Designing a minibinder against a DUF6036 domain-containing protein

The target is a DUF6036 domain-containing protein from the Cyanobacteriota/Melainabacteria group.

Target sequence: MYYEEEIKALNQSRLKYLIVGGLAVNLYGVHRLTRDLDLMIDISEENLNKFAEIMKKLGYASKITLEKAKNLVALCFHHTKDEFKQIDIFLKNPIDFKKAYRRRKVIKVKNVPFSCASLQDIIQMKEKAGRDRDWIDIGALRKITKS

Starting binder sequence: MSLEEVKDEFRELAEEVAEQSKGGKELAKQEVSNISLEVEDDPDLMAFLKDLKEKIEESKTNAEIAETILEYAEEFVKEKEEEEQ

Predicted structure:
């Protein structure tokens, strides 16, 4: 899996997170191209600082400081040496993190546990976003839940 | 998973189970299963989680499940703390 080192670091830190977006779709078994690691965390000053420190240790940088980003919906971290690696977090979560975290599904990839948003929550978030790709993903994900 | 994390995580779980009108058993079982995948390399914690899951399955009410979670977590932490002495 493309982000194993990053997920291991998040797991070791004990920072609670949920994988969403395209990688979550892949983790549920839908084959699609995705490059980014999209995450939800429990948003607080403490958790954002902890996340940013973990990103720095992994070689990621954000173009915008946390202070300047406080009114944005999301913050992007780019890997300084691998142009294909990007991690995005929500700054304004589209659903309640604590409830969504309790619904999480832990999926093991090469013995690394990945904390993934529930299938229902991923579908809900994609319905709210409503992009053409999201509707394609929703269709594929719903077929998995019916089987 | 540290002993303090066991205390905090399972206290929070018990509180959430107690708040449910329905589905508290399923919520508790899902969380125990998720944690089991996260801590497979800790045999003491795995044994604790197995016993807890069996007890949750036997329980009839959300209140019983919440109480069971707290009692088992407190006992586990106490036993591990005594081993360190």
């Amino acid at each position: 899996m493309y982000y194993e080192e990053e997920i291991k670091a998040l797991n070791q830190s004990r920072l609670k997170y949920l994988i969403v977006g395209g990688l979550a779709v892949n983790l549920y078994g839908v084959h699609r191209l995705t490059r980014d690691l999209d995450l939800m965390i429990d948003i607080s000053e403490e958790n954002l600082n902890k996340f940013a420190e973990i990103m720095k240790k992994l070689g990621y940088a954000s173009k915008i400081t946390l202070e300047k980003a406080k009114n944005l919906v999301a913050l992007c971290f780019h890997h300084t040496k691998d142009e294909f690696k990007q991690i995005d977090i929500f700054l304004k979560n589209p659903i309640d993190f604590k409830k969504a975290y309790r619904r999480r599904k832990v999926i093991k990839v090469k013995n690394v546990p990945f904390s993934c948003a529930s299938l229902q929550d991923i579908i809900q978030m994609k319905e709210k976003a409503g992009r053409d790709r999201d509707w394609i993903d929703i269709g594929a994900l719903r077929k998995i839940t019916k089987s | 998973m540290s002993l303090e994390e066991v205390k905090d995580e399972f206290r929070e779980l018990a509180e959430e189970v107690a708040e449910q009108s329905k589905g508290g058993k399923e919520l508790a079982k899902q969380e125990v299963s998720n944690i089991s995948l996260e801590v497979e390399d800790d045999p003491d914690l795995m044994a604790f989680l197995k016993d807890l899951k069996e007890k949750i399955e036997e329980s009839k009410t959300n209140a019983e499940i919440a109480e069971t979670i707290l009692e088992y977590a407190e006992e586990f932490v106490k036993e591990k703390e005594e081993e360190e002495q």

Every structure and every effect on binding described here is a computed prediction, not a measurement.

Where does the binder substitution E79K stand relative to the starting design in binding the target? Prediction: about level. Position 79 lies in the binder's fourth helix, where neither glutamate nor lysine keeps up any contact with the target. Reversing a charge away from the interface seems to matter little, and the starting design stays.

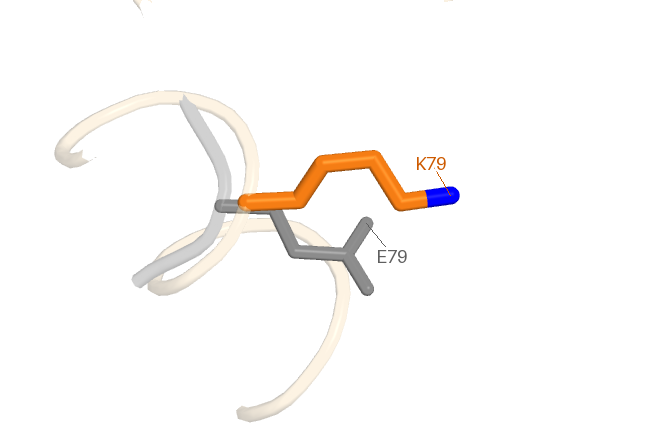
Close-up of E79K, with the old side chain gray and the new one orange; target residues, blue in these views, are too distant to appear here. These views use one predicted model apiece and draw its polar contacts as dashes; the description keeps to bonds found in a majority of the models.

Is E12Y an upgrade? Prediction: no, a downgrade. In the binder's first helix, E12 forms a salt bridge with the target's K16. Tyrosine has no negative charge to offer that lysine, and the variant cannot be placed reliably on the target. Losing the charge pair is a plausible cause, and E12 is kept.

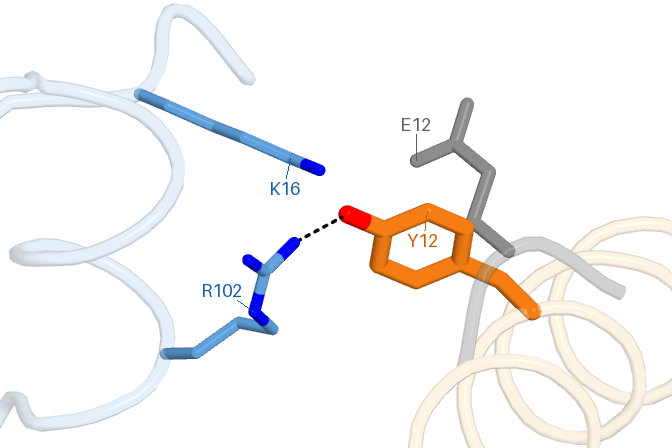
Close-up of E12Y with the target's K16 and R102.

Should E9Y be considered a gain-of-binding variant? Prediction: no, it loses binding. The binder's E9, about one helical turn from E12, also pairs with the target's K16. With tyrosine here, the binding arrangement again becomes uncertain. This lysine appears to prefer acidic partners to aromatic ones, so E9 remains.

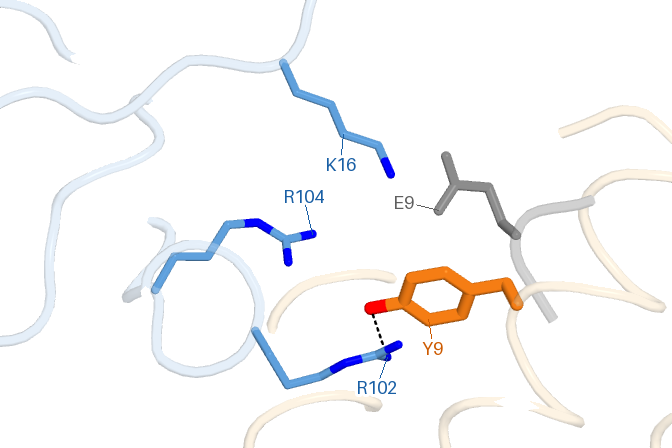
Close-up of E9Y with the target's K16, R102 and R104.

How does V39F compare with the best design so far? Prediction: it comes out ahead. V39, in the loop after the binder's second helix, has no lasting contact with the target, whereas phenylalanine reaches the target's R14 and packs against it. An aromatic ring can lie along an arginine's carbon chain or flat charged end, and here it adds a contact without giving up a salt bridge. That probably explains the gain, and V39F is carried forward.

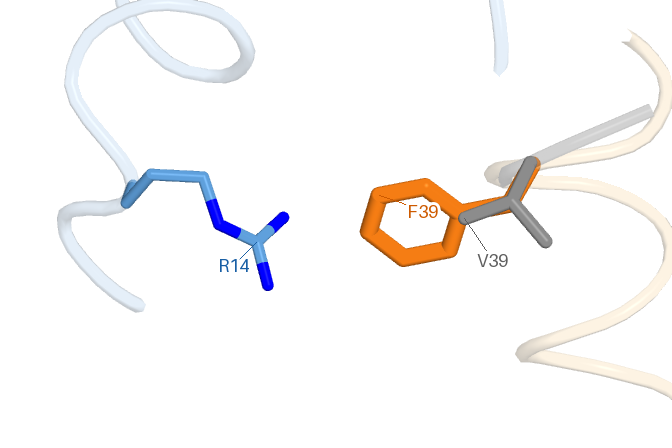
Close-up of V39F with the target's R14.

Is E82K an upgrade? Prediction: no, more of a sidegrade. This position in the binder's fourth helix stays clear of the target with either side chain. Elsewhere, the binder's E9 picks up a salt bridge with the target's R102, and its E38 a hydrogen bond to the target's S115, but these bring no clear benefit. The substitution is not kept.

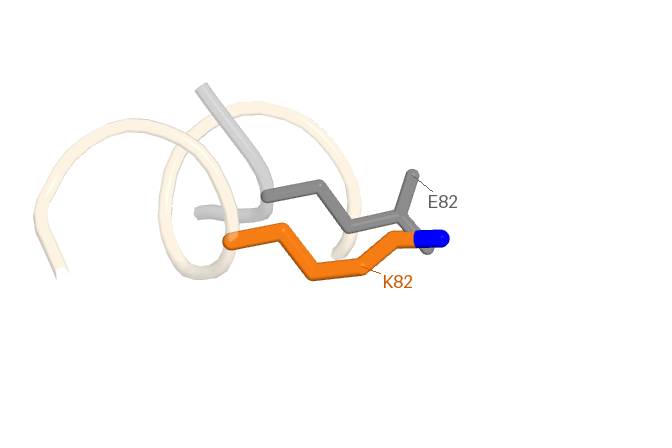
Close-up of E82K, with no target residue near enough to be drawn.

Does L13E count as a gain-of-binding variant? Prediction: no, it loses a great deal of binding. L13, in the binder's first helix, only grazes the target's R102. Glutamate might seem a natural partner for arginine, yet it leaves the complex without a dependable arrangement. The position may need a nonpolar side chain, perhaps because it also supports the binder's own core. The design with V39F alone remains the best so far.

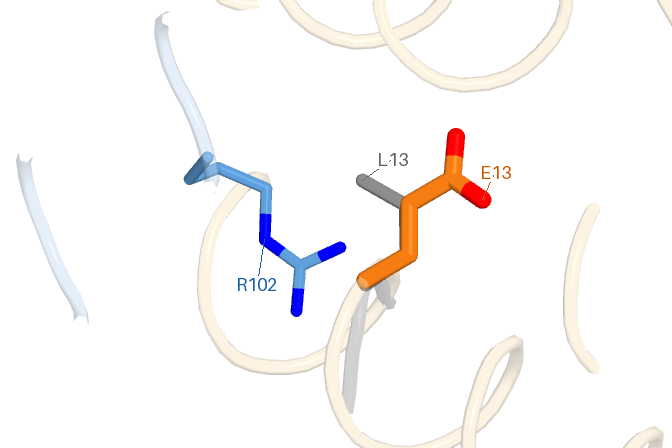
Close-up of L13E with the target's R102, the variant overlaid on the earlier design's pose.

Where does E9F stand against the best design so far? Prediction: behind it. The binder gives up its salt bridge from position 9 to the target's K16, and the phenylalanine merely brushes the target's R102. New packing between the binder's E38 and the target's P113 does not make up the difference. Both aromatic replacements for E9 fare worse, which suggests that its charge matters, and it is retained.

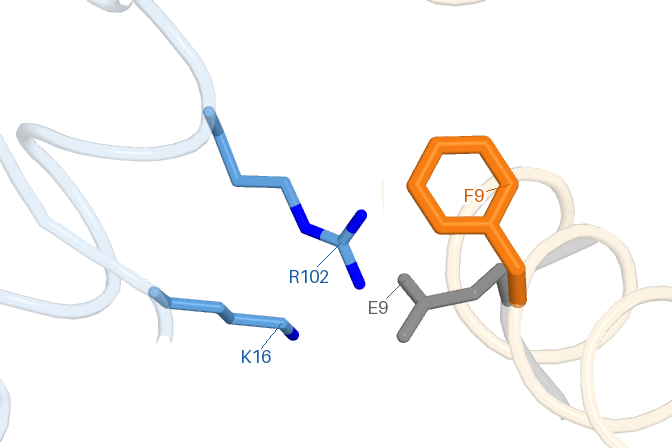
Close-up of E9F with the target's K16 and R102.

Is Q30N an upgrade? Prediction: no, a downgrade. Q30, in the binder's second helix, makes only glancing contact with the target's R104 and K105. The shorter asparagine hydrogen-bonds to the target's backbone at R102 and R104, and the binder's E9 gains a salt bridge with that same R102. These contacts look favorable and do not explain the result. Q30 stays.

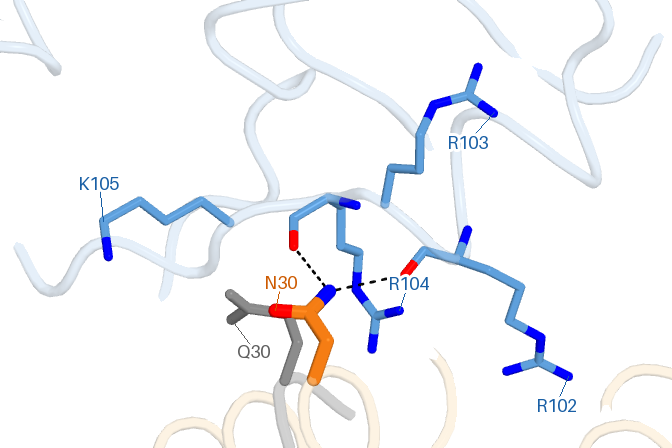
Close-up of Q30N with the target's R102, R103, R104 and K105.

Should L27W be considered a gain-of-binding variant? Prediction: no, it loses binding heavily. From the binder's second helix, L27 packs against the target's R102. With tryptophan, no convincing placement on the target emerges. The large, rigid ring system may not fit a space that suits leucine, and the substitution is dropped.

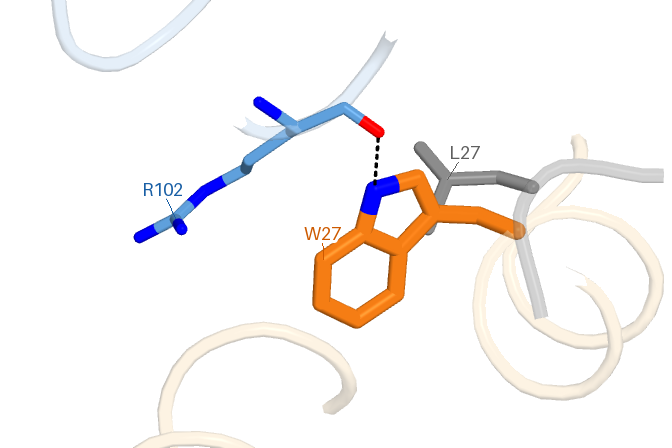
Close-up of L27W with the target's R102.

Where does E38A fall relative to the best design so far? Prediction: behind it. Near the end of the binder's second helix, E38 forms a salt bridge with the target's R104 and lies against its V106. Alanine removes both the charge and most of the side chain, and the binder's position becomes uncertain. This design alone cannot tell us which loss matters more. E38 is kept.

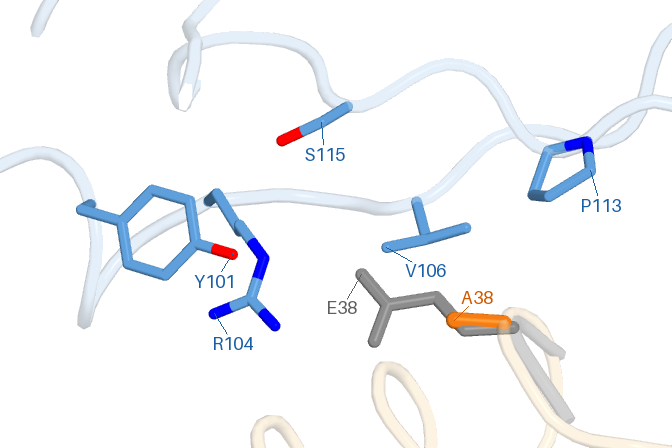
Close-up of E38A with the target's Y101, R104, V106, P113 and S115.

Is L27E an upgrade? Prediction: no, a large downgrade. An acid replaces the binder leucine that rests against the target's R102, and no trustworthy complex results despite the opposite charges. Taken with L27W, this suggests that the position needs both nonpolar character and moderate size. L27 remains.

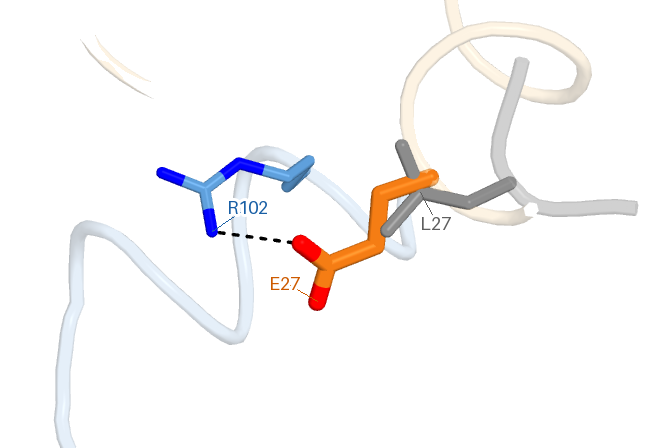
Close-up of L27E with the target's R102.

Does L13I qualify as a gain-of-binding variant? Prediction: yes, it gains a great deal of binding. Where leucine only skims the target's R102, isoleucine packs against it. The binder's E9 gains a salt bridge and a backbone hydrogen bond with that arginine, and its E12 regains a salt bridge with the target's K16, although the binder's L27 no longer packs on R102.

Isoleucine is leucine's isomer, branched closer to the backbone, so the benefit likely comes from shape, which may seat the first helix better against the target. L13I joins V39F in the best design so far.

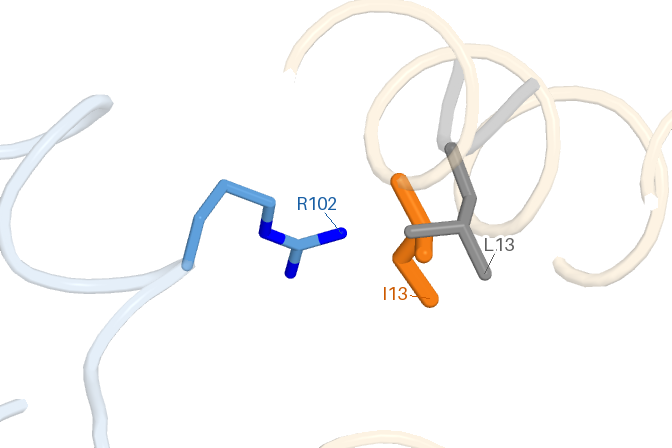
Close-up of L13I with the target's R102.

How does I13D compare with the best design so far? Prediction: far behind. A short, charged aspartate replaces the binder isoleucine that packs against the target's R102, and the binding arrangement is no longer well defined. Both acids tried here fare badly, supporting the inference that this position needs a well-fitting hydrophobic side chain. I13 stays.

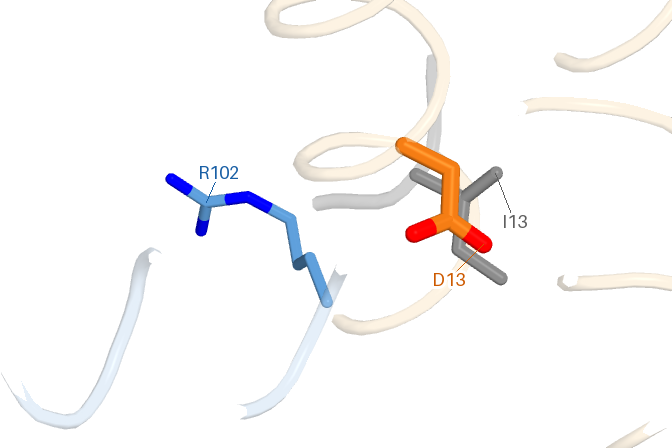
Close-up of I13D with the target's R102.

Is E40F an upgrade? Prediction: no, a steep downgrade. The binder's E40, in the loop beside F39, forms a salt bridge with the target's K108. Phenylalanine cannot replace that pairing, and the variant finds no reliable position on the target. The ring that helps next door probably hurts here because it displaces a useful charge. E40 is retained.

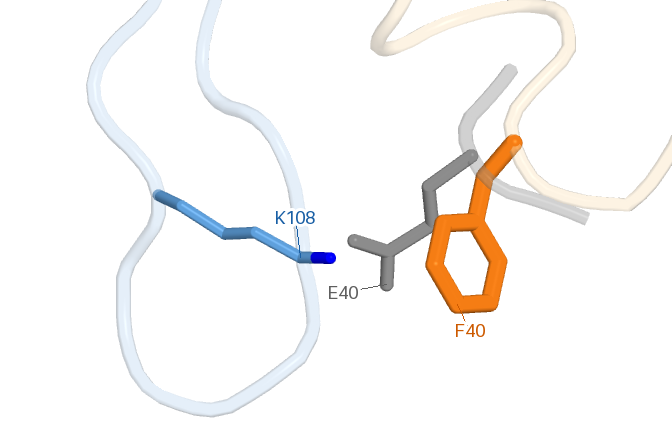
Close-up of E40F with the target's K108, the variant overlaid on the earlier design's pose.

Should L37V be considered a gain-of-binding variant? Prediction: no, it loses much of its binding. L37, in the binder's second helix, packs against the target's V106. Valine still touches V106 and also meets the target's K108, but the binder's E9 loses its backbone hydrogen bond to the target's R102, and its E12 stops packing on that arginine. Being shorter and less suited to a helix, valine may shift the binder, though the local contacts do not account for so large a drop. L37 stays.

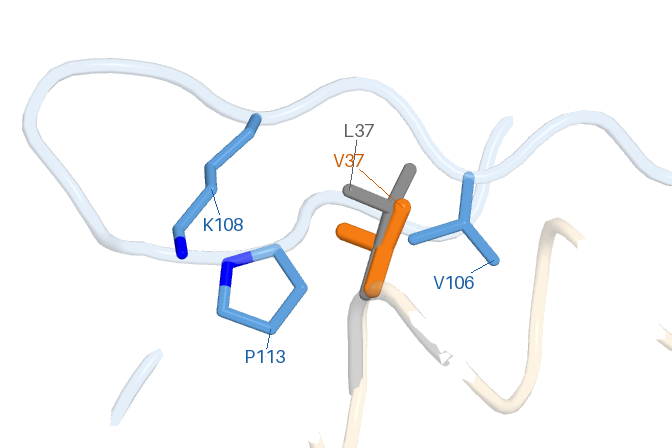
Close-up of L37V with the target's V106, K108 and P113.

Where does E38M stand relative to the best design so far? Prediction: about level. Methionine gives up the binder's salt bridge with the target's R104, but keeps the packing against the target's V106 and P113 and also reaches its N11. Elsewhere, the binder's E12 stops packing on the target's R102. Since alanine fares worse here and methionine holds up, a long side chain that packs may matter more than the charge. With no clear gain, E38 is kept.

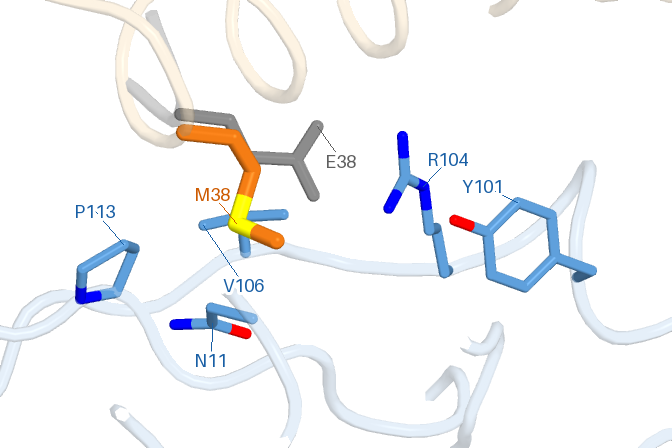
Close-up of E38M with the target's N11, Y101, R104, V106 and P113.

The best design overall carries L13I and V39F. It is predicted to bind far better than the starting design, and its interface is modelled with confidence.

Final binder sequence: MSLEEVKDEFREIAEEVAEQSKGGKELAKQEVSNISLEFEDDPDLMAFLKDLKEKIEESKTNAEIAETILEYAEEFVKEKEEEEQ

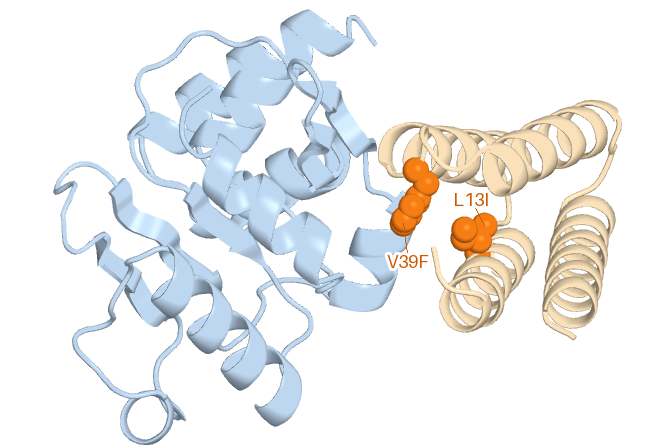
The whole final complex, with the target pale blue, the binder pale orange and the side chains that differ from the start shown as orange spheres.

For this target, the predictions favor an acidic binder face with a few well-fitted nonpolar side chains. The binder's E9 and E12 pair with the target's K16 and R102, and its E40 with the target's K108. The binder's E5, E16, E19 and E31 add salt bridges, and its N34 hydrogen-bonds to the target's strand backbone, though none of these is tested by substitution.

For packing, the predictions favor isoleucine at binder position 13 against the target's R102, leucine at 37 against its V106, and phenylalanine at 39 against its R14. Position 38 appears to need a long side chain, either glutamate or methionine, and leucine at 27 and glutamine at 30 are best left alone. The changes to avoid are aromatic rings in place of the acids at 9, 12 and 40, acids at 13 or 27 despite the nearby arginine, tryptophan at 27, and shorter side chains at 30, 37 or 38.